# Antibody substitutions at a charged helical site on a luciferase-like protein

A protein surface crowded with glutamates and arginines poses a chemical problem for an antibody. Its charges are well solvated, acids lie close to bases, and little nonpolar surface is exposed, so a binder must make up for the water it displaces while meeting both kinds of charge. The site studied here was such a surface, mostly helical, on a bacterial luciferase-like domain-containing protein.

The target sequence, possibly a single domain of that protein, was: MFYYLTEDRRQAEELLVEVVSPTLGRSVELLRERLLIGTPAECAEKLTRLQAAGVQRVFLWPVEDETSQLVRFHEQVLPQLPS

The starting antibody Fv was: VH: EVQLVESGGGLVQPGGSLRLSCAASGFTVSSSYMSWVRQAPGKGLEWVSVIFKSGHTFYADSVKGRFTISRHNSKNTLYLQMNSLRAEDTAVYYCARDANENNVWGQGTTVTVSS VL: DIVMTQSPSFLSASVGDRVTITCRASQGVNSYVAWYQQKPGKAPKLLIYAASRLGSGVPSRFSGSGSGTEFTLTISSLQPEDFATYYCQQYYDYQQITFGQGTKLEIK

Computed backbone of the complex, before any changes:
């Protein structure tokens, strides 16, 4: 699952349009709903819903800025998840 | 001071064309998300078009294929080219810079499409 | 398209009243909702963004809440300058930004 953490909705939408949709060959509308591109709280909420639905493992790929995005995910998303 | 000033509105017959301009000061148009929003007489707000920082553009279904948003970087100006105008396009047209806590809107320019 | 439906469409109130306006989205928009104030003959002014965050220079009597599909704008103590039309807007989908139909707030 691709992810990118940002507080800027316009940056999130730009990444979906310019990078992710062309790369995956899927519509922005579909990808916006299914991927973890947005705020840490939004991404934590999506992951919590997947856990409640029985999903046990998710593979994550940062869209850009790999090192900083991995650190941000660890610091800002993981603490918000139920254990 | 951040400011937007629209111009180019007027009276035009159905099927005609107009180009609206939006001159910006206090910020750079090419580094911003810029939009056109319109309001028909006595009606609510309707989003028309956006241009992203990258230059990618999107349009409301009601104007797709007839209107073109663009910008001129050295003039720091946003444009809306309106072709094949219809009576339903009669409205005040606003340009806006989309920013989280600091949206900026122009004063609007009036377009009247009447035979 | 994501339809934003405001209620009420019209509201009459007195100075000092607490006023609440509701906006419902036809599908989930997370917290990507803004509220605008518009006075006759003038451009809209941003009041609230991200469902609950105050725009720059907006008085603290304005507040917003909600997430998902239901959102509210509240004016805690109505002032004479608050008589205007109010619009909600979703910006979850930047390819098709949509506004509510508006709520006209008049003096009683």
């Amino acid at each position: 699952m691709f992810y990118y953490l940002t507080e800027d909705r316009r940056q999130a939408e730009e990444l979906l349009v310019e990078v992710v949709s062309p790369t995956l060959g899927r519509s922005v509308e579909l990808l916006r709903e299914r991927l973890l591109i947005g705020t840490p709280a939004e991404c934590a909420e999506k992951l919590t819903r997947l856990q409640a639905a029985g999903v046990q493992r998710v593979f994550l790929w940062p869209v850009e800025d790999e090192t900083s995005q991995l650190v941000r995910f660890h610091e800002q998303v993981l603490p918000q998840l139920p254990s | 001071e951040v400011q937007l000033v629209e111009s180019g509105g007027g009276l035009v017959q159905p099927g005609g064309s107009l180009r609206l301009s939006c001159a910006a000061s206090g910020f750079t148009v090419s580094s911003s998300y810029m939009s056109w929003v319109r309001q028909a007489p006595g009606k609510g707000l309707e989003w028309v078009s956006v241009i992203f920082k990258s230059g990618h553009t999107f349009y409301a279904d009601s104007v797709k294929g007839r209107f073109t948003i663009s910008r001129h970087n050295s003039k720091n100006t946003l444009y809306l080219q309106m072709n094949s105008l219809r009576a339903e396009d009669t409205a005040v047209y606003y340009c806006a810079r989309d920013a989280n806590e600091n949206n900026v809107w122009g004063q609007g320019t009036t377009v009247t499409v009447s035979s | 398209d994501i339809v934003m439906t405001q209620s009420p469409s019209f509201l009459s109130a007195s100075v000092g009243d607490r006023v609440t306006i509701t906006c419902r989205a036809s599908q989930g928009v997370n917290s990507y909702v803004a509220w605008y104030q518009q006075k006759p003959g003038k451009a809209p002014k941003l009041l609230i963004y991200a469902a609950s965050r105050l725009g720059s220079g907006v008085p603290s009597r304005f507040s917003g809440s909600g997430s998902g599909t239901e959102f509210t704008l509240t004016i805690s103590s109505l002032q004479p300058e608050d008589f205007a039309t109010y619009y909600c807007q979703q910006y979850y989908d930047y390819q098709q930004i949509t506004f509510g139909q508006g709520t006209k707030l008049e003096i009683k």

All structures were modelled, and every change in binding reflects how favorably a variant's predicted interface was rated, with nothing measured. Residues are numbered sequentially along each chain, without an antibody numbering scheme. Antibody residues are marked heavy-chain or light-chain, and all others belong to the target.

In the starting model, heavy-chain CDR-H1 and CDR-H2 lay along the target helix bearing Arg10, Glu13, Glu14, Val17 and Glu18, and CDR-H3 approached Arg10. The light chain covered Arg9, Arg32 and Glu42 and also reached Arg10 and Glu13. Each step was built on the running best and compared with it.

## The loops around Arg9 and Arg10

Step 1 combined heavy-chain Tyr33 to Arg, heavy-chain Ala99 to Met and light-chain Asn30 to Arg, and predicted binding worsened. Heavy-chain Tyr33 had packed against Arg10 and Glu14 and hydrogen-bonded to the latter. Heavy-chain Ala99 had only grazed Arg10, and light-chain Asn30 had rested against Glu42. The variant could not be placed reliably, so its contacts were unknown. An arginine beside Arg10 may have been repelled, but no single substitution could be blamed.

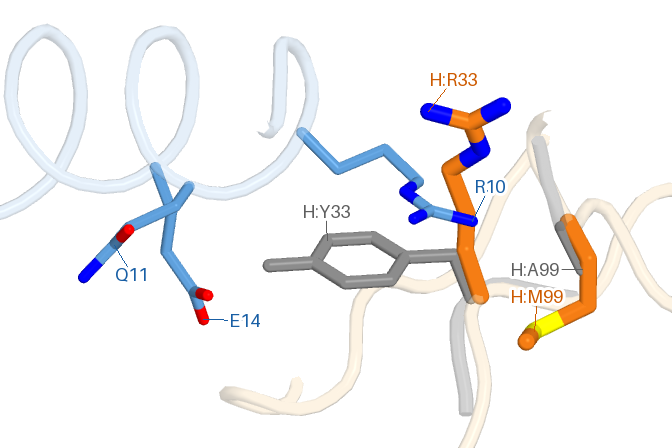
Heavy-chain Tyr33 to Arg and Ala99 to Met are overlaid on the earlier pose near Arg10, Gln11 and Glu14, with old side chains gray, new ones orange and target residues blue. In every panel, a dashed line is a polar contact in that particular model; the description keeps to bonds found in a majority of the models.

In step 2, light-chain Ile97 to Val was predicted to strongly favor binding, and it was carried forward. Neither side chain made steady contact with the target from this CDR-L3 position. Elsewhere, light-chain Tyr91 gained packing on Arg10, heavy-chain Lys53 gained a backbone hydrogen bond to Glu14, and heavy-chain Phe52 traded Glu13 for Val17. Heavy-chain Asp98 lost its backbone hydrogen bond to Arg10. Removing one methylene group may have let the loops settle differently, although the contacts did not explain so large a gain.

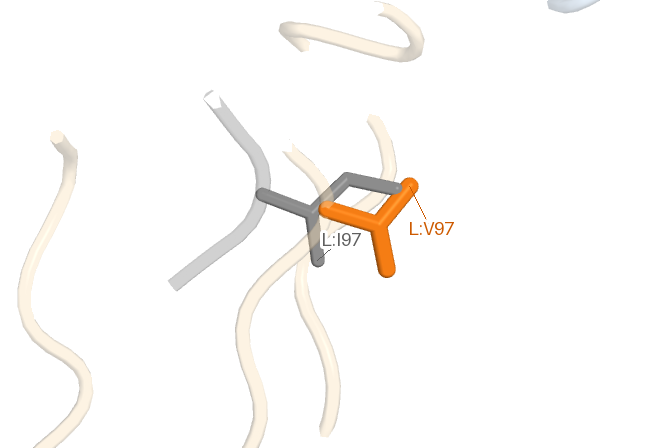
Light-chain Ile97 to Val is shown, with no target residue close enough to be drawn.

Step 3 introduced heavy-chain Asp98 to Tyr, heavy-chain Ala99 to Lys and light-chain Gln95 to Lys, and the modelled hold on the target was much weaker. Heavy-chain Asp98 had packed against Arg10, while light-chain Gln95 had hydrogen-bonded to Glu13 and touched Val17. No dependable pose emerged. Removing an acid and adding a base beside Arg10 plausibly created an electrostatic mismatch, but the light-chain substitution could also have contributed.

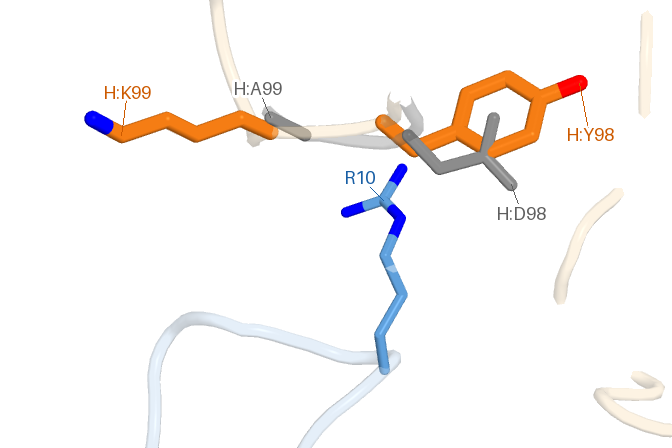
Heavy-chain Asp98 to Tyr and Ala99 to Lys are overlaid on the earlier pose beside Arg10.

Relative to the running best, light-chain Tyr91 to Asp in step 4 sharply lowered predicted affinity. The tyrosine had packed against both Arg9 and Arg10, and the aspartate variant had no well-defined binding position. Although an acid complements these residues in charge, the result suggested that they needed the broad ring, which can support an arginine's aliphatic stem and flat guanidinium group.

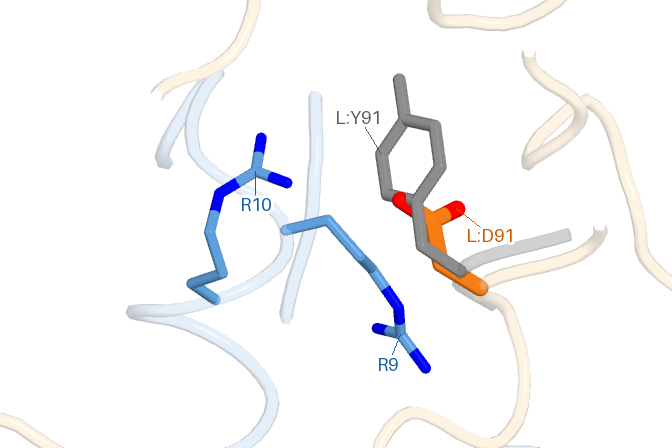
Light-chain Tyr91 to Asp is shown with Arg9 and Arg10.

With heavy-chain Ser54 to Gln, heavy-chain Ala99 to Met and light-chain Tyr32 to Arg in step 5, computed binding worsened greatly. Heavy-chain Ser54 had hydrogen-bonded to Glu14 and Glu18, and light-chain Tyr32 had packed on Arg9 and Glu42 while hydrogen-bonding to Glu42. The variant's placement was too uncertain to interpret. Replacing another ring with a positive charge next to a target arginine was a possible cause, but it was not isolated.

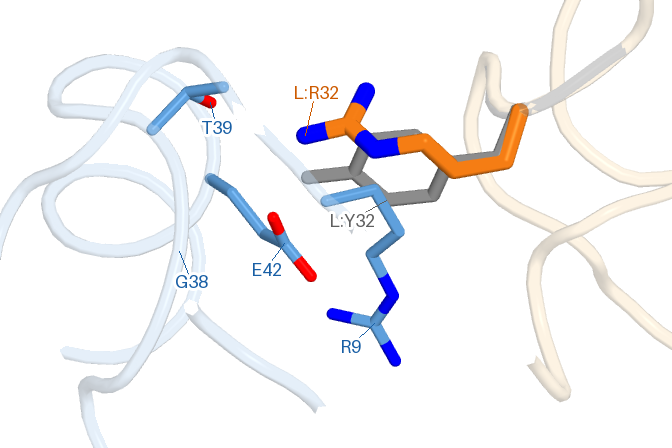
Light-chain Tyr32 to Arg is overlaid on the earlier pose near Arg9, Gly38, Thr39 and Glu42.

## Polar positions in CDR-H2, CDR-H3 and CDR-L3

In step 6, heavy-chain Ser54 to Arg had an essentially neutral influence on predicted binding and was not adopted. The arginine kept the backbone hydrogen bond to Glu14, packed along Glu14 and Glu18, and reached Glu64 to form a salt bridge. It gave up the serine's side-chain hydrogen bonds, and light-chain Asn30 lost its packing on Glu42. A long cation suited this acidic patch, but the gains and losses apparently balanced.

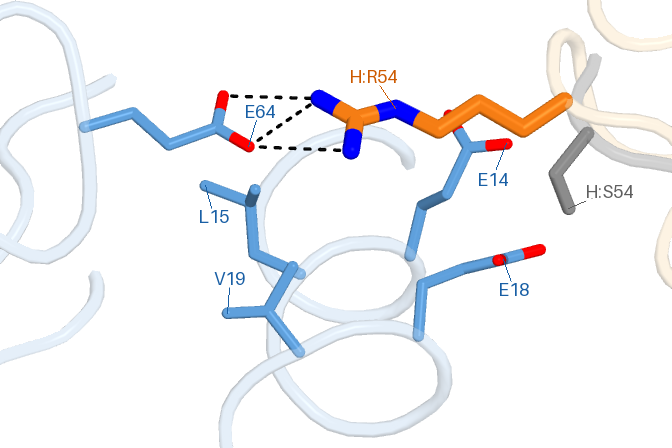
Heavy-chain Ser54 to Arg is shown among Glu14, Leu15, Glu18, Val19 and Glu64.

In the heavy-chain Asn100 to Asp variant of step 7, the expected hold on the target was about the same, and the running best stood. The asparagine had hydrogen-bonded to Arg10 and to the backbone of Glu7. Aspartate, which lacks the amide donor, replaced these bonds with a salt bridge to Arg10. Heavy-chain Asp98 no longer packed on Arg10, nor light-chain Asn30 on Glu42. Again, an ion pair seemed to be worth roughly what it displaced.

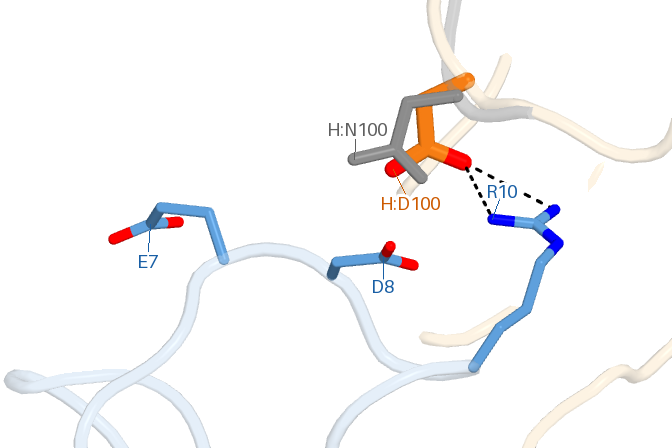
Heavy-chain Asn100 to Asp is shown with Glu7, Asp8 and Arg10.

Step 8 joined heavy-chain Ser54 to Arg and Asn100 to Asp with light-chain Asp93 to Lys, which raised predicted affinity above the running best. All three were carried forward. The heavy-chain salt bridges to Glu64 and Arg10 reappeared, although the new aspartate lay near the like-charged Asp8. Light-chain Asp93 had paired with Arg32 while sitting close to Glu13. The lysine paired with Glu29 instead and still packed on Arg32, despite their shared charge. In the heavy chain, Phe52 returned from Val17 to Glu13, His56 bonded to Glu18 through a backbone hydrogen bond, and Asp98 regained one to Arg10. Because the heavy-chain substitutions had each been neutral, the gain probably arose from the lysine or from the combination. The lysine was never tested alone.

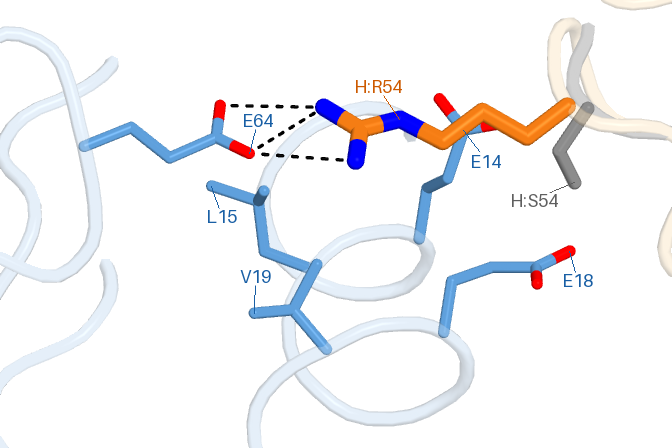
Heavy-chain Ser54 to Arg is shown in the combined variant with Glu14, Leu15, Glu18, Val19 and Glu64.

Modelled binding worsened with heavy-chain Asn103 to Asp in step 9. Neither residue touched the target consistently, but heavy-chain Asp98 lost its salt bridge and backbone hydrogen bond to Arg10, and heavy-chain Phe52 lost its packing on Glu13. Another acid may have disturbed the already acidic CDR-H3, so any effect was presumably indirect.

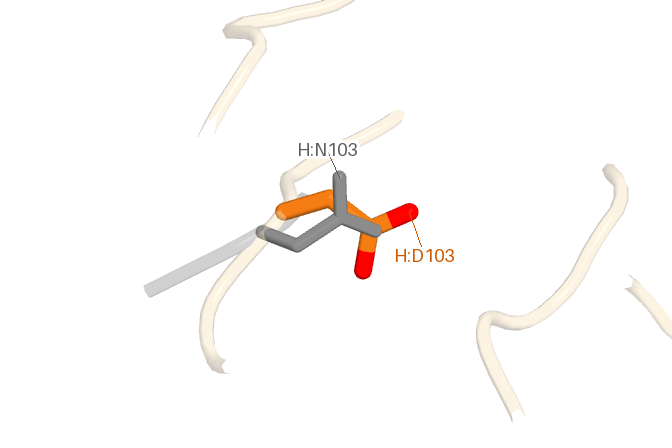
Heavy-chain Asn103 to Asp is shown, with no target residue within drawing range.

## Aromatic positions across the interface

In step 10, heavy-chain Arg54 to His, heavy-chain Gly55 to Phe and light-chain Tyr32 to Phe together disfavored predicted binding. The histidine hydrogen-bonded to Glu14 and Glu18 but lost the salt bridge to Glu64. The heavy-chain phenylalanine, like the glycine before it, merely brushed Glu18. The light-chain phenylalanine kept its packing on Arg9 and Glu42 but had no hydroxyl to bond with Glu42. Several neighboring contacts also shifted. Either the lost polar interactions or a bulky residue in place of a flexible glycine could have accounted for the decline.

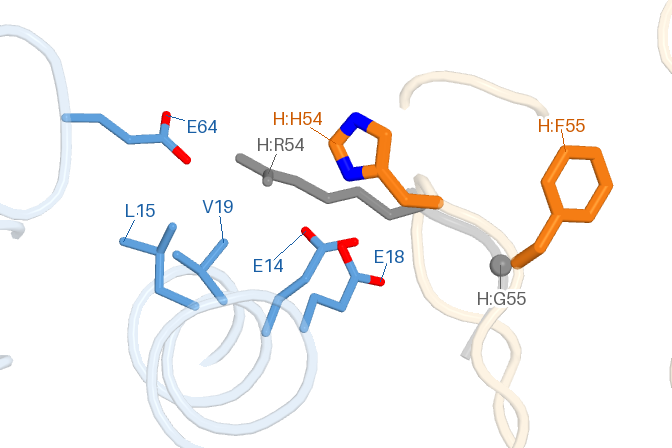
Heavy-chain Arg54 to His and Gly55 to Phe are shown near Glu14, Leu15, Glu18, Val19 and Glu64.

With light-chain Tyr32 to Trp in step 11, the computed hold on the target was essentially unchanged, and tyrosine was retained. Tryptophan preserved the packing on Arg9 and Glu42 and the hydrogen bond to Glu42, and it also reached Thr39. Light-chain Tyr94 lost a hydrogen bond to Arg10, and heavy-chain Phe52 moved from Glu13 to Val17. The position appeared to accept either ring bearing a hydrogen-bond donor, with no net benefit from the extra surface.

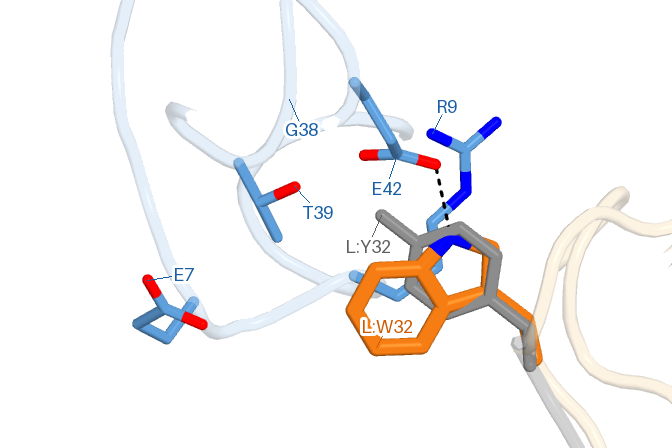
Light-chain Tyr32 to Trp is shown with Glu7, Arg9, Gly38, Thr39 and Glu42.

Against the running best, heavy-chain Phe58 to Ser in step 12 raised predicted affinity, and it was carried forward. The phenylalanine had packed on Val17. The serine made no lasting contact, and light-chain Gln95 packed on Val17 instead. Heavy-chain Asp100 was no longer close to Asp8, which may have eased repulsion. However, heavy-chain Asp98 lost the same bonds to Arg10 as in step 9, this time with the opposite outcome, so the contacts explained the gain only in part.

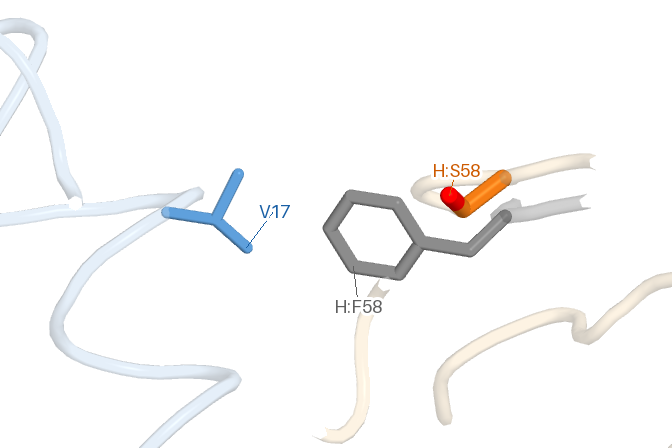
Heavy-chain Phe58 to Ser is shown beside Val17.

Predicted binding worsened markedly with heavy-chain Phe52 to Ile in step 13. The phenylalanine had lain against Glu13 and Glu14, and the isoleucine variant yielded no trustworthy complex. Hydrophobicity alone seemed insufficient, perhaps because a branched side chain could not cover the glutamate stems as a flat ring did.

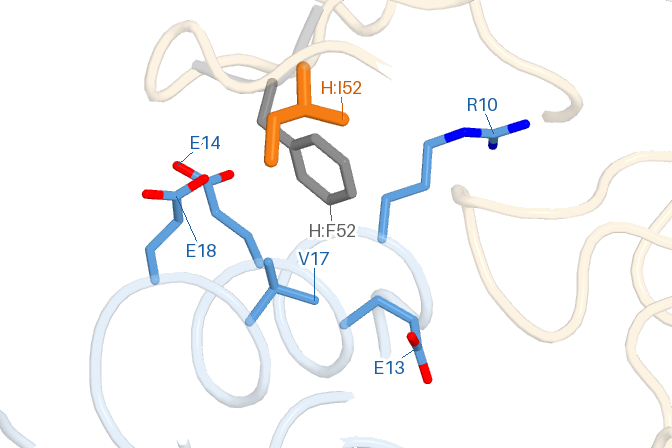
Heavy-chain Phe52 to Ile is shown with Arg10, Glu13, Glu14, Val17 and Glu18.

In step 14, heavy-chain Phe52 to Asp strongly disfavored modelled binding. The antibody again could not be positioned with confidence. Aspartate would put a negative charge next to Glu13 and Glu14, but since neutral isoleucine had also fared badly, loss of the ring was the likelier common cause.

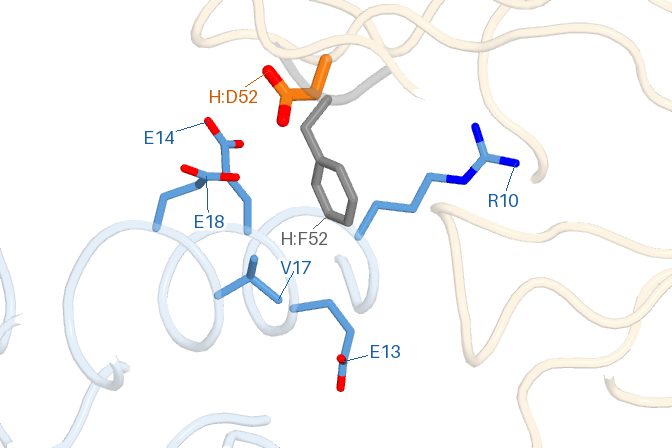
Heavy-chain Phe52 to Asp is shown with Arg10, Glu13, Glu14, Val17 and Glu18.

In the light-chain Tyr94 to His variant of step 15, the predicted hold on the target was far weaker. The tyrosine had packed on Arg10 and Glu13. Histidine kept the packing and backbone hydrogen bond to Glu13, added a side-chain bond to it and touched Val17, but no longer packed on Arg10. That arginine also lost light-chain Tyr91 and its salt bridge to heavy-chain Asp100, while gaining heavy-chain Phe52 and a salt bridge to heavy-chain Asp98. The larger ring may have organized the contacts around Arg10 in a way that these new interactions could not replace.

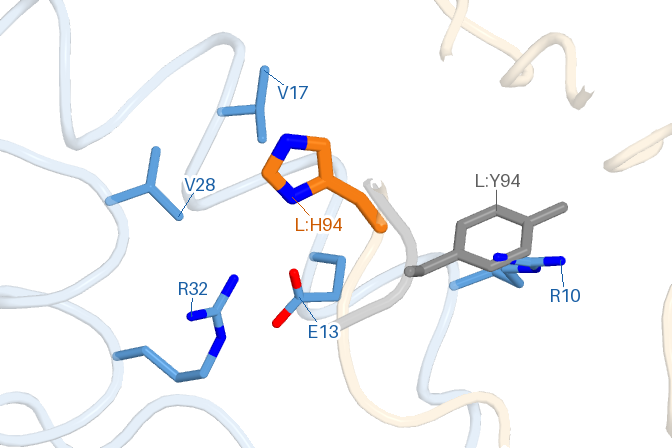
Light-chain Tyr94 to His is shown with Arg10, Glu13, Val17, Val28 and Arg32.

## The resulting design and the preferences of the site

The best design overall was that of step 12, which carried heavy-chain Ser54 to Arg, Phe58 to Ser and Asn100 to Asp, with light-chain Asp93 to Lys and Ile97 to Val. Its interface was modelled with confidence, and its predicted binding was far better than that of the starting antibody.

Its sequence was: VH: EVQLVESGGGLVQPGGSLRLSCAASGFTVSSSYMSWVRQAPGKGLEWVSVIFKRGHTSYADSVKGRFTISRHNSKNTLYLQMNSLRAEDTAVYYCARDADENNVWGQGTTVTVSS VL: DIVMTQSPSFLSASVGDRVTITCRASQGVNSYVAWYQQKPGKAPKLLIYAASRLGSGVPSRFSGSGSGTEFTLTISSLQPEDFATYYCQQYYKYQQVTFGQGTKLEIK

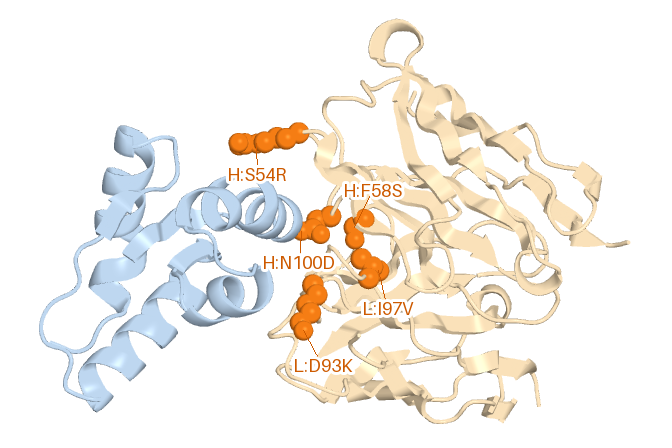
The whole final complex is shown with the target pale blue, the antibody pale orange and the side chains that differ from the start as orange spheres.

The predictions favored an interface carried by aromatic rings laid against the target's long charged side chains. The clearest cases were heavy-chain Phe52 on Glu13 and Glu14, light-chain Tyr91 on Arg9 and Arg10, and light-chain Tyr94 on Arg10 and Glu13. Light-chain position 32 accepted tyrosine or tryptophan, each able to cover Arg9 and donate a hydrogen bond to Glu42. Heavy-chain Tyr33 and His56 and light-chain Tyr92 also lined the site, but their individual importance was not tested.

Around these rings, the models favored a combination of heavy-chain Arg54 facing Glu64, heavy-chain Asp100 facing Arg10 and light-chain Lys93 facing Glu29, although neither heavy-chain salt bridge helped alone. Smaller side chains were preferred at two positions that then made no steady contact, serine at heavy-chain 58 and valine at light-chain 97. The predictions argued against replacing the central rings with smaller or charged residues, even of complementary charge, and against an acid at heavy-chain 103. Less certainly, because the evidence came from combined substitutions, they also disfavored new positive charges beside Arg9 and Arg10.